Engineer: The target is a DUF982 domain-containing protein from Mesorhizobium.

Its sequence is: MNCDRDGSRHSSSERITPLRRCCLRSQGVAVMRDEQFDIPVTIESERIGRPLAVTRTVQAASLLVDKWPDEKRGPKYRAALKAMMDAMEQRRAVGSARRAFAAAAKEADVFVREGRH

The starting nanobody, numbered sequentially along the chain, is: QVQLVESGGGSVQAGGSLRLSCAASGSTSGYNLMGWFRQAPGKEREGVAALIRNVDFSYYANSVKGRFTVSLDNAKNTVYLQMNSLKPEDTALYYCAAARPNPLGLLGPSAYGYWGQGTQVTVSA

Structure prediction before any mutation:
Amino acid sequence: MNCDRDGSRHSSSERITPLRRCCLRSQGVAVMRDEQFDIPVTIESERIGRPLAVTRTVQAASLLVDKWPDEKRGPKYRAALKAMMDAMEQRRAVGSARRAFAAAAKEADVFVREGRH
Amino acid sequence: QVQLVESGGGSVQAGGSLRLSCAASGSTSGYNLMGWFRQAPGKEREGVAALIRNVDFSYYANSVKGRFTVSLDNAKNTVYLQMNSLKPEDTALYYCAAARPNPLGLLGPSAYGYWGQGTQVTVSA
Repeated sequence: MNCDRDGSRHSSSERITPLRRCCLRSQGVAVMRDEQFDIPVTIESERIGRPLAVTRTVQAASLLVDKWPDEKRGPKYRAALKAMMDAMEQRRAVGSARRAFAAAAKEADVFVREGRH
Repeated sequence: QVQLVESGGGSVQAGGSLRLSCAASGSTSGYNLMGWFRQAPGKEREGVAALIRNVDFSYYANSVKGRFTVSLDNAKNTVYLQMNSLKPEDTALYYCAAARPNPLGLLGPSAYGYWGQGTQVTVSA
């Protein structure tokens, strides 16, 4: 048991900064966090209306759930949504999730670029 | 305005199977996130499985992957949880829940606004 942490504890469902924790494994509640991509993924579709730089895991997941063309939800789409959830649970590297999102964007024919250039 | 009624709980020996049902009624439009949760005595409620009805997407807690399957019958507005290879640690009160989709909260109980009354699952060694 390590008690040198800030003593912040996970509370149910509220935004919590896990500053330092004395007791790990506090009943297995996962901490979901919005994570920033290492480089942006730019997409464009009629539903979005203009090029949009996607820079964060919550942003990407929201687009997959709410703004993705129904007919374009193939295997890469399903992998990307899982990858975003895994990254927000710190069970996958954010760069890996970003690449999965880029692959979903290519599958859906909405991919513009990765990176600023 | 969403009502959820679970059924299908019961007692089974380890290694057995059960299928839980969750019938949804009321103003369900837009409540495409459906989740299964469980709570053992003295423990926090934990997410087990979730699905998003309109995108054919399911998500599972690591402890149940490969053993549990969530599915949907749109005609009956009913979500199922097929539980195979049950273990004593699966013993809990199981809840169905509904929400508008929220990618931060697929297995987080705070993301869900409507809950059923729960159905008991007991797995004996």

Analyst: The structures are models, and every effect on binding is predicted from them rather than measured.

Engineer: What happens with Leu107 to Phe, in the binder's CDR3?

Analyst: It is predicted to improve binding. Leucine has no consistent contact with the target, while phenylalanine just reaches the target's Glu89. The larger ring may fill space at the edge of the interface, though so light a touch explains little. This candidate becomes the parent sequence.

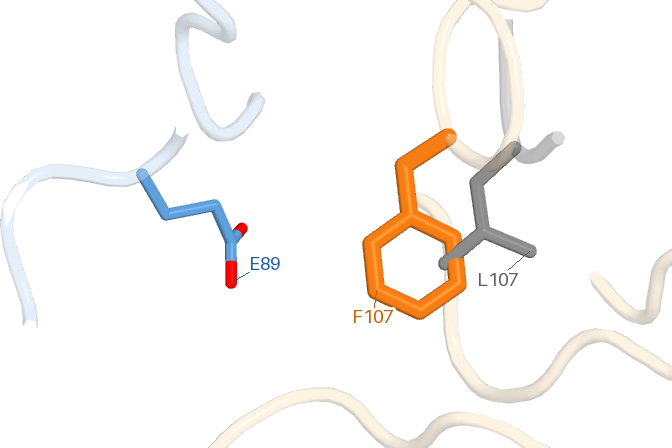
Leu107 to Phe near the target's Glu89, with the old side chain gray, the new one orange and target residues blue. Each close-up shows one of several predicted models, with close polar atoms joined by dashes; the description keeps to bonds found in a majority of the models.

Engineer: And Phe107 to Tyr at the same position?

Analyst: That is expected to hurt badly. The light contact with the target's Glu89 gives way to a complex that cannot be modeled reliably. Tyrosine adds only a hydroxyl, so the site may lack room for it, or a partner to repay its loss of water. Phe107 stays.

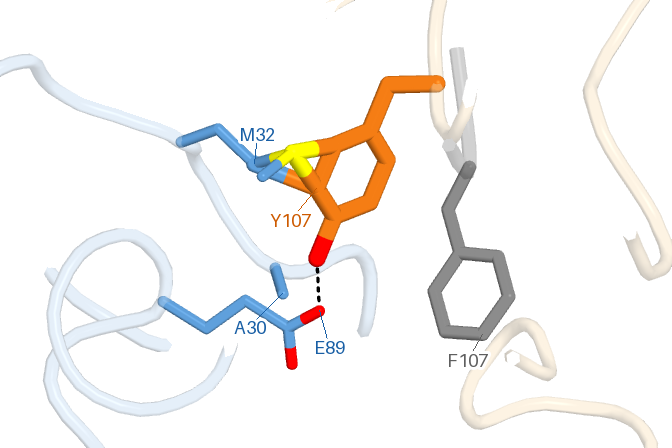
Phe107 to Tyr, with the target's Ala30, Met32 and Glu89.

Engineer: How does Pro103 to Asn, also in CDR3, fare?

Analyst: It is predicted to impair binding severely. Proline rests against Ala61 in a target helix, and with asparagine the binder's placement becomes uncertain. Proline offers a nonpolar surface and restrains the backbone, and a flexible polar residue probably gives up both benefits. The parent sequence keeps Pro103.

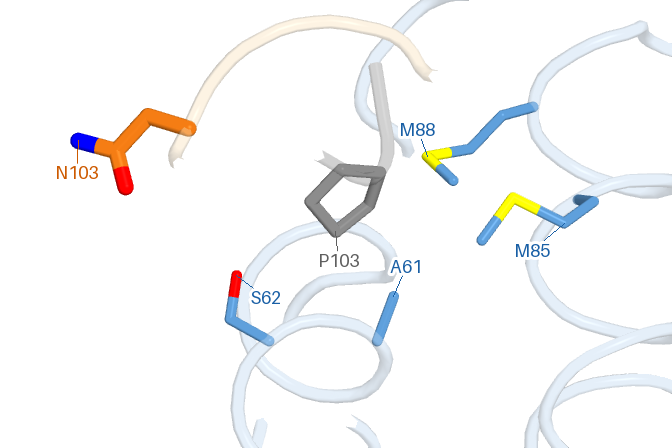
Pro103 to Asn, laid onto the earlier design's pose, with the target's Ala61, Ser62, Met85 and Met88.

Engineer: What about Phe57 to Leu, in CDR2?

Analyst: The substitution is predicted to be very harmful. Phenylalanine lies against Leu81, Lys82 and Met85 along a target helix, whereas the leucine candidate has no dependable binding arrangement. Both residues are hydrophobic, which suggests that the ring's breadth and flat shape matter here. Phe57 is retained.

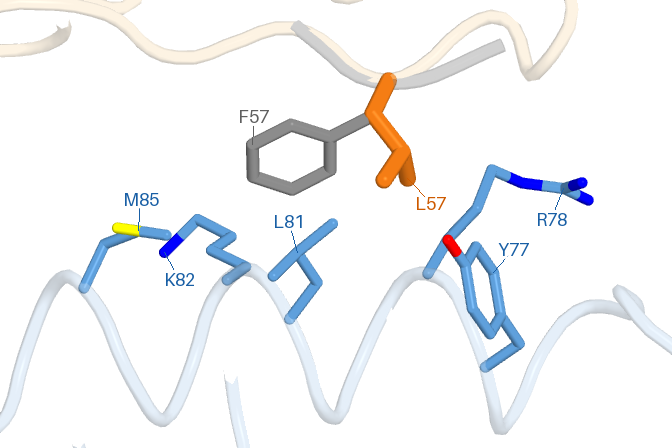
Phe57 to Leu, laid onto the earlier design's pose, with the target's Tyr77, Arg78, Leu81, Lys82 and Met85.

Engineer: What does Asn54 to Lys do in that loop?

Analyst: This one is expected to help greatly. Asparagine only grazes the target's Arg73. Lysine lays its hydrocarbon stem against the target's Val65 and forms a salt bridge with neighboring Asp66, so both parts of the side chain find suitable partners, a likely source of the gain.

Other contacts shift too. The binder's Ile52 now meets the target's Val65 while its Pro101 leaves that residue, and the binder's Asp56 gains a backbone hydrogen bond to the target's Arg78. Lys54 joins Phe107 in the parent sequence.

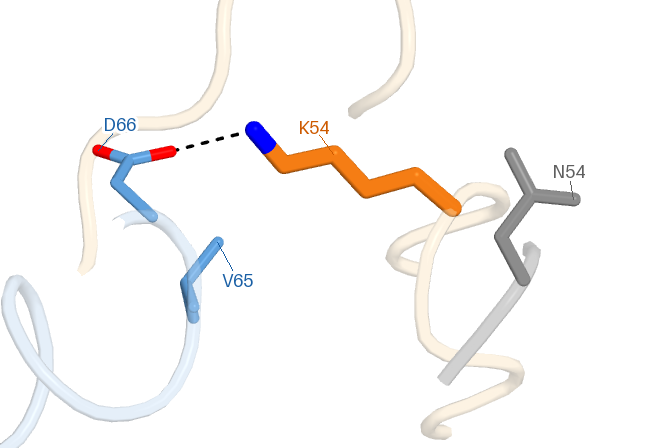
Asn54 to Lys, with the target's Val65 and Asp66.

Engineer: How about Tyr59 to Lys, further along CDR2?

Analyst: Binding is predicted to be strongly impaired. Tyrosine touches the target's Met32, Met85, Asp86 and Glu89, hydrogen bonding to both acidic side chains and to the helix backbone. Lysine could in principle pair with those acids, yet the model finds no convincing fit. Opposite charge apparently cannot replace a ring carrying a well-placed hydroxyl. Tyr59 stays.

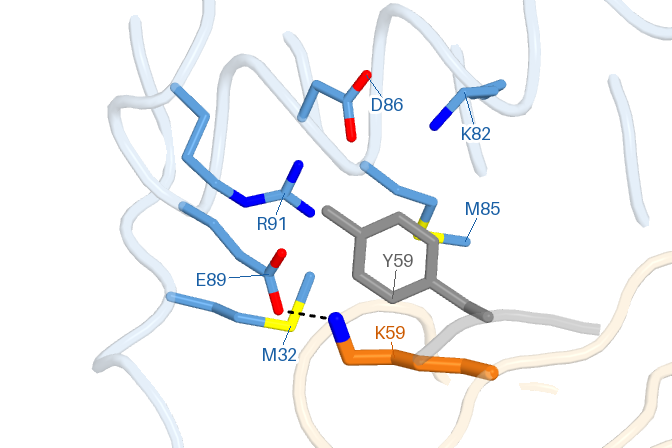
Tyr59 to Lys, with the target's Met32, Lys82, Met85, Asp86, Glu89 and Arg91.

Engineer: And Tyr59 to Phe?

Analyst: It too is predicted to be very harmful, and the binder again has no reliable position on the target. Phenylalanine keeps the ring and removes only the hydroxyl, which points to the hydrogen bonds with the target's Asp86 and Glu89 as a key part of tyrosine's contribution. The parent sequence is unchanged.

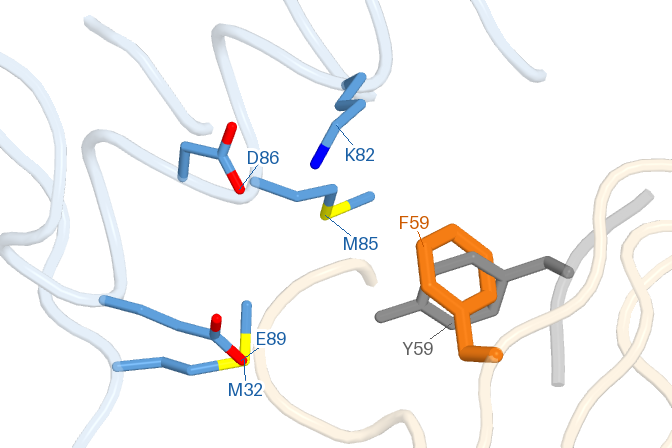
Tyr59 to Phe, with the target's Met32, Lys82, Met85, Asp86 and Glu89.

Engineer: What comes of Gly108 to Leu, in CDR3?

Analyst: It is predicted to be helpful. Neither residue makes lasting contact with the target, so the contacts do not explain the gain. Replacing a flexible glycine might steady the loop, but that is conjecture. Leu108 is carried forward with Lys54 and Phe107.

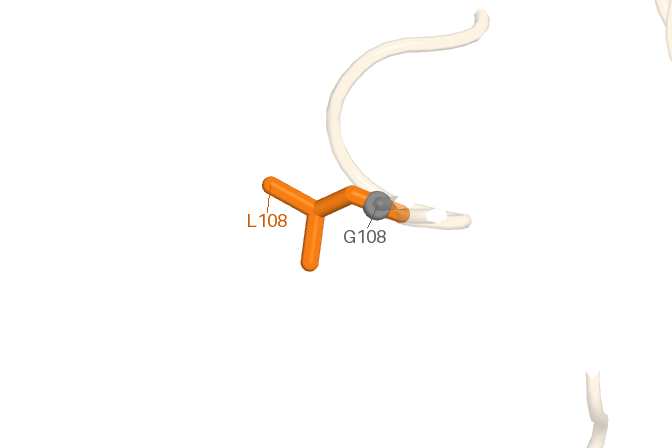
Gly108 to Leu, with no target residue close enough to be drawn.

Engineer: What is the effect of Ile52 to Phe, in CDR2?

Analyst: The substitution is predicted to be harmless, with no clear benefit. Isoleucine touches the target's Val65, and phenylalanine reaches Met85 as well. However, the binder's Lys54 loses contact with that valine and its Tyr59 with the target's Met32. The binder's framework Lys65 also trades one positive target neighbor, Lys82, for another, Arg91. Gains and losses may simply cancel, and Ile52 stays.

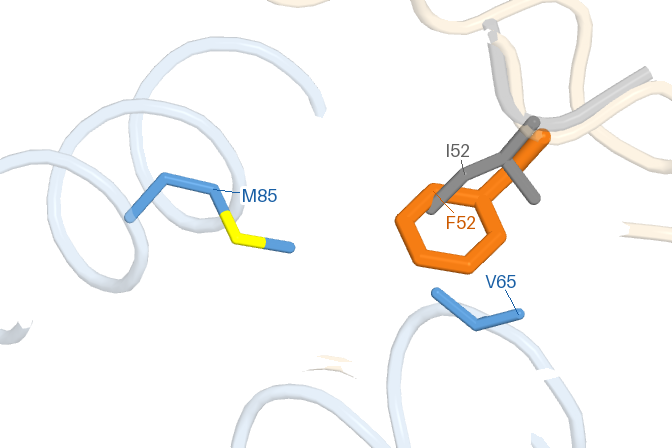
Ile52 to Phe, with the target's Val65 and Met85.

Engineer: And Gly30 to Ser, over in CDR1?

Analyst: Predicted binding is essentially unchanged. Neither glycine nor serine engages the target in a sustained way, which fits a small change away from the interface. The parent sequence keeps Gly30.

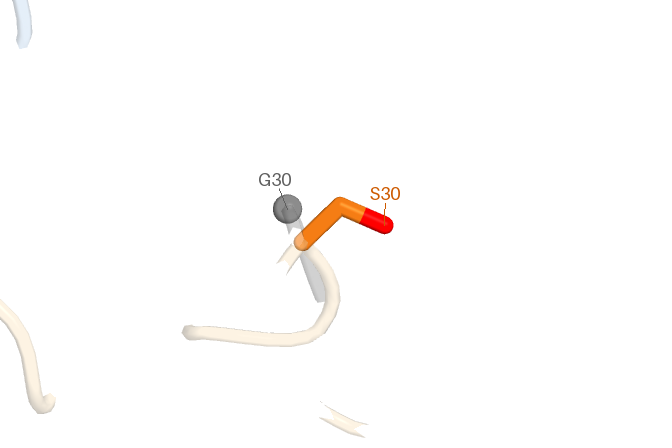
Gly30 to Ser, with no target residue close enough to be drawn.

Engineer: How does Tyr59 to Phe behave now that the parent sequence has Leu108?

Analyst: It is still expected to hurt badly. This time there are contacts to compare: phenylalanine holds on to the target's Met85 but loses Met32, Glu89 and all of tyrosine's hydrogen bonds. The binder's Lys54 also leaves the target's Val65 and Asp66 and ends up near the like-charged Arg73, while the binder's Phe57 loses the target's Met85 and picks up Arg78. The hydroxyl therefore seems to help position the whole CDR2 loop. Tyr59 remains.

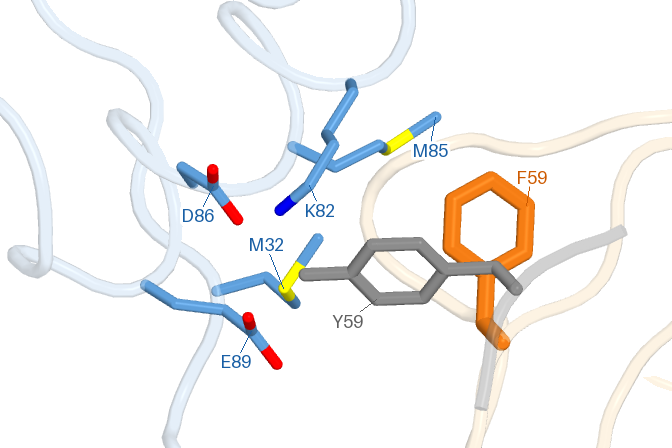
Tyr59 to Phe, with the target's Met32, Lys82, Met85, Asp86 and Glu89.

Engineer: What about Leu106 to Trp, in CDR3?

Analyst: That is predicted to impair binding sharply. Leucine bridges the target's Met32, on a strand, and Met85, on a helix, but tryptophan keeps only Met85. Although the binder's Pro103 gains the target's Val58, its Lys54 loses both the Val65 contact and the Asp66 salt bridge, and its Phe57 loses Met85. The bulky ring probably displaces the binder enough to disturb CDR2. Leu106 is kept.

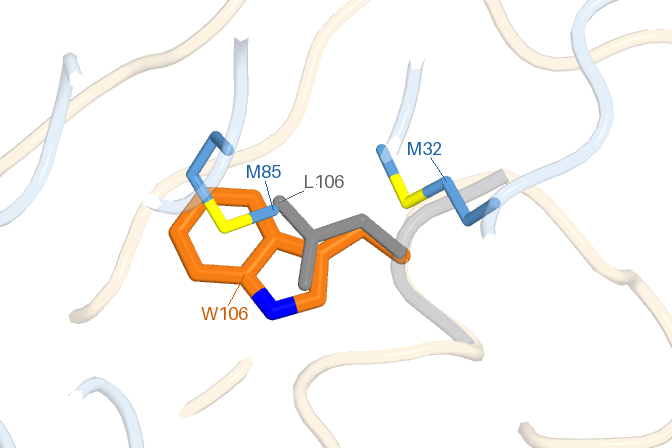
Leu106 to Trp, with the target's Met32 and Met85.

Engineer: And Leu106 to Thr?

Analyst: It is predicted to be harmful, though less so than tryptophan. Threonine retains the target's Met32 and loses Met85, and a new contact between the binder's Pro103 and the target's Met88 does not compensate. This shorter, more polar side chain seems unable to span both methionines. The parent sequence stands.

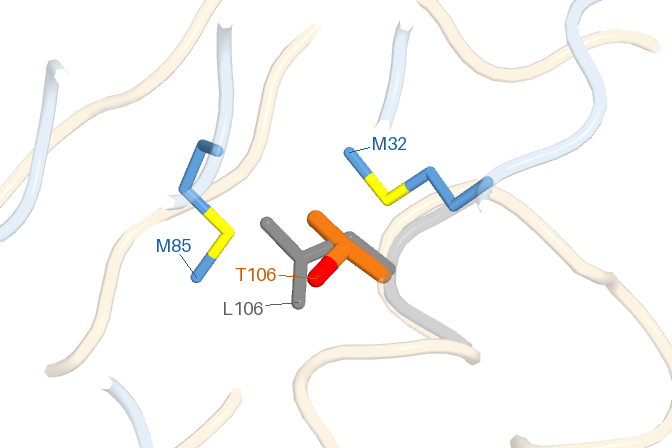
Leu106 to Thr, with the target's Met32 and Met85.

Engineer: What does Leu104 to Phe do, in the same loop?

Analyst: It is expected to hurt. Leucine sits against the target's Met32, Arg33 and Val58, and phenylalanine keeps these while adding Asp34 and Met88. Elsewhere, though, the binder's Lys54 loses the target's Val65 and its Tyr59 loses Met32. The ring may gain its local contacts at the expense of the overall fit. Leu104 stays.

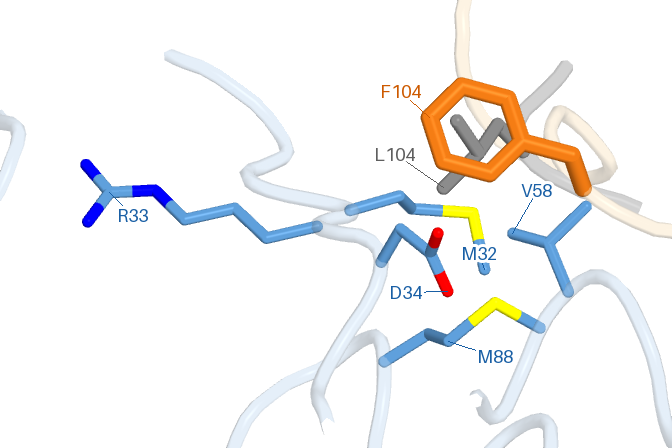
Leu104 to Phe, with the target's Met32, Arg33, Asp34, Val58 and Met88.

Engineer: And Leu104 to Val?

Analyst: Valine is also predicted to impair binding. It keeps the target's Val58 and picks up Met88, but no longer reaches Met32 and Arg33 on the strand. With both a larger and a smaller hydrophobic residue faring worse, leucine's size and shape appear to suit this spot, and it remains in the parent sequence.

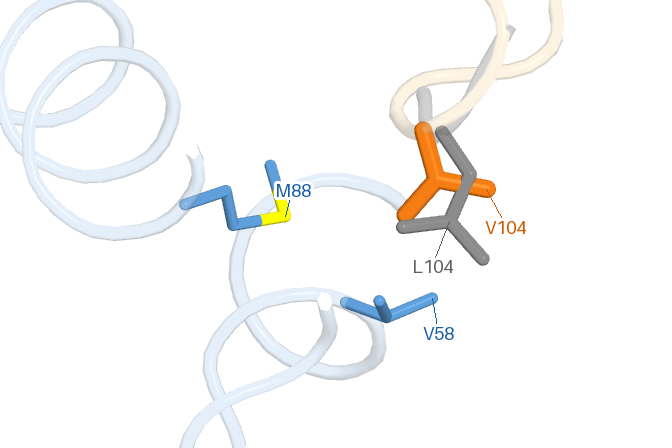
Leu104 to Val, with the old binder laid onto the new pose and the target's Val58 and Met88 drawn.

Engineer: How does Val55 to Arg, in CDR2, turn out?

Analyst: The substitution is predicted to be very harmful. Valine nestles against the target's Arg73 and Tyr77, with a backbone hydrogen bond to Arg78. Arginine loses Tyr77 and that bond. It instead touches the target's Val65 and hydrogen bonds to its backbone, while bringing a positive charge close to Arg73.

The binder's Asp56 swaps its backbone bond to the target's Arg78 for a salt bridge, but the binder's Lys54 loses the target's Val65 and Asp66. Repulsion and crowding plausibly outweigh the new bonds. Val55 is retained.

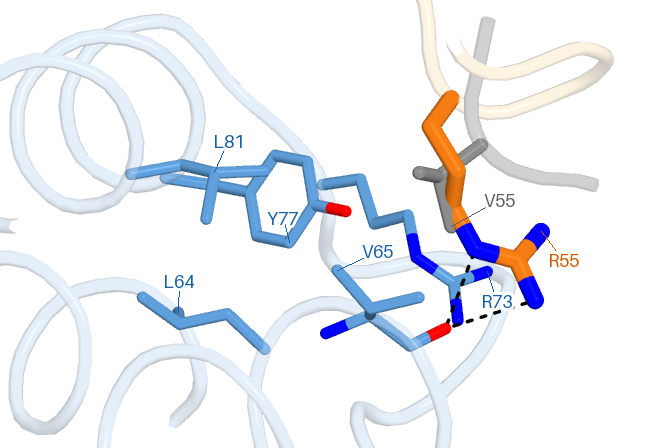
Val55 to Arg, with the target's Leu64, Val65, Arg73, Tyr77 and Leu81.

Engineer: What happens with Leu106 to Ser?

Analyst: It is expected to hurt a great deal, more than threonine. Serine loses the target's Met32 and only brushes Met85. The binder's Pro103 gains the target's Met88, while its Lys54 loses Val65. Taken together, the substitutions here suggest that the methionines need a medium-sized hydrophobic partner, with serine too small and polar and tryptophan too large. Leu106 stays.

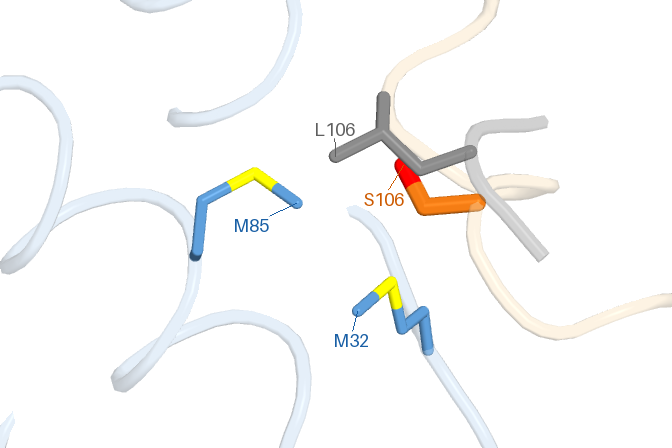
Leu106 to Ser, with the target's Met32 and Met85.

Engineer: And Tyr59 to Asn?

Analyst: Asparagine is predicted to impair binding severely, and the modeled complex is too uncertain to interpret. It can form hydrogen bonds, but it probably lacks the reach to meet the target's Asp86 and Glu89 as tyrosine does, and it has no ring to cover Met32 and Met85. Tyr59 is kept.

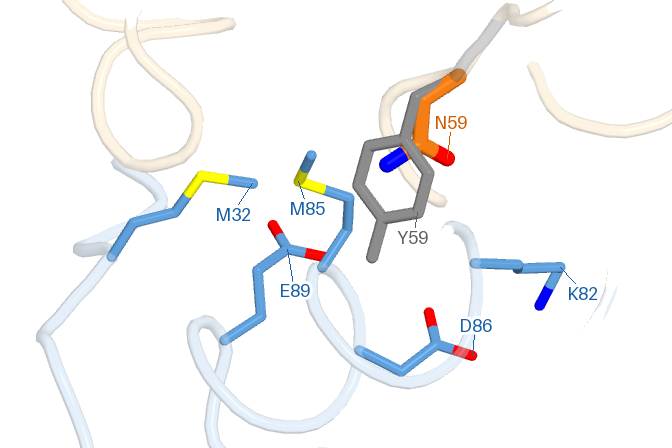
Tyr59 to Asn, laid onto the earlier design's pose, with the target's Met32, Lys82, Met85, Asp86 and Glu89.

Engineer: Which design comes out best overall?

Analyst: The one carrying Asn54 to Lys, Leu107 to Phe and Gly108 to Leu. It is predicted to bind far better than the starting nanobody, and its interface is modeled with confidence.

Its sequence is: QVQLVESGGGSVQAGGSLRLSCAASGSTSGYNLMGWFRQAPGKEREGVAALIRKVDFSYYANSVKGRFTVSLDNAKNTVYLQMNSLKPEDTALYYCAAARPNPLGLFLPSAYGYWGQGTQVTVSA

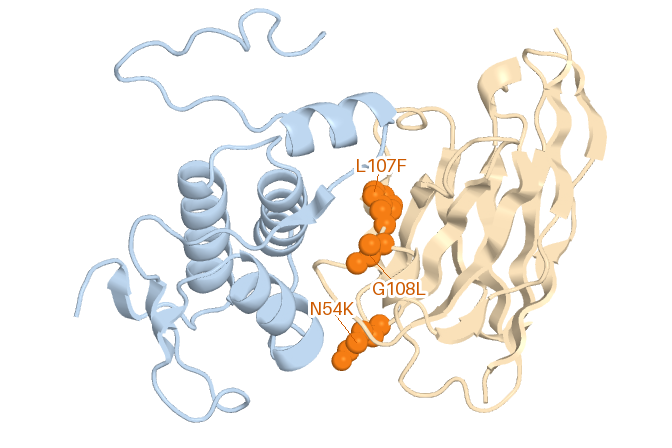
The whole final complex, with the target pale blue, the binder pale orange and the side chains that differ from the start as orange spheres.

Engineer: So what does this target want from a binder?

Analyst: The predictions favor closely fitted hydrophobic side chains with a few well-placed polar groups. In the binder's CDR2, Tyr59 supplies a ring for the target's methionines and a hydroxyl for Asp86 and Glu89. The binder's Phe57 covers the target's Leu81, Lys82 and Met85, and its Lys54 matches the target's Val65 and Asp66. Binder position 55 favors compact, uncharged valine over arginine beside the target's Arg73.

In CDR3, they favor Pro103 against the target's Ala61, with leucines at 104 and 106 across the patch formed by the target's Met32, Val58 and Met85. The binder's Phe107 and Leu108 are expected to help, although direct contacts say little about why.

The predictions argue against removing the hydroxyl at binder position 59 or adding one at 107, giving up the ring at 57 or the proline at 103, and enlarging or shrinking either interface leucine. They also caution against accepting a new local contact that costs the binder's Lys54 its salt bridge to the target's Asp66.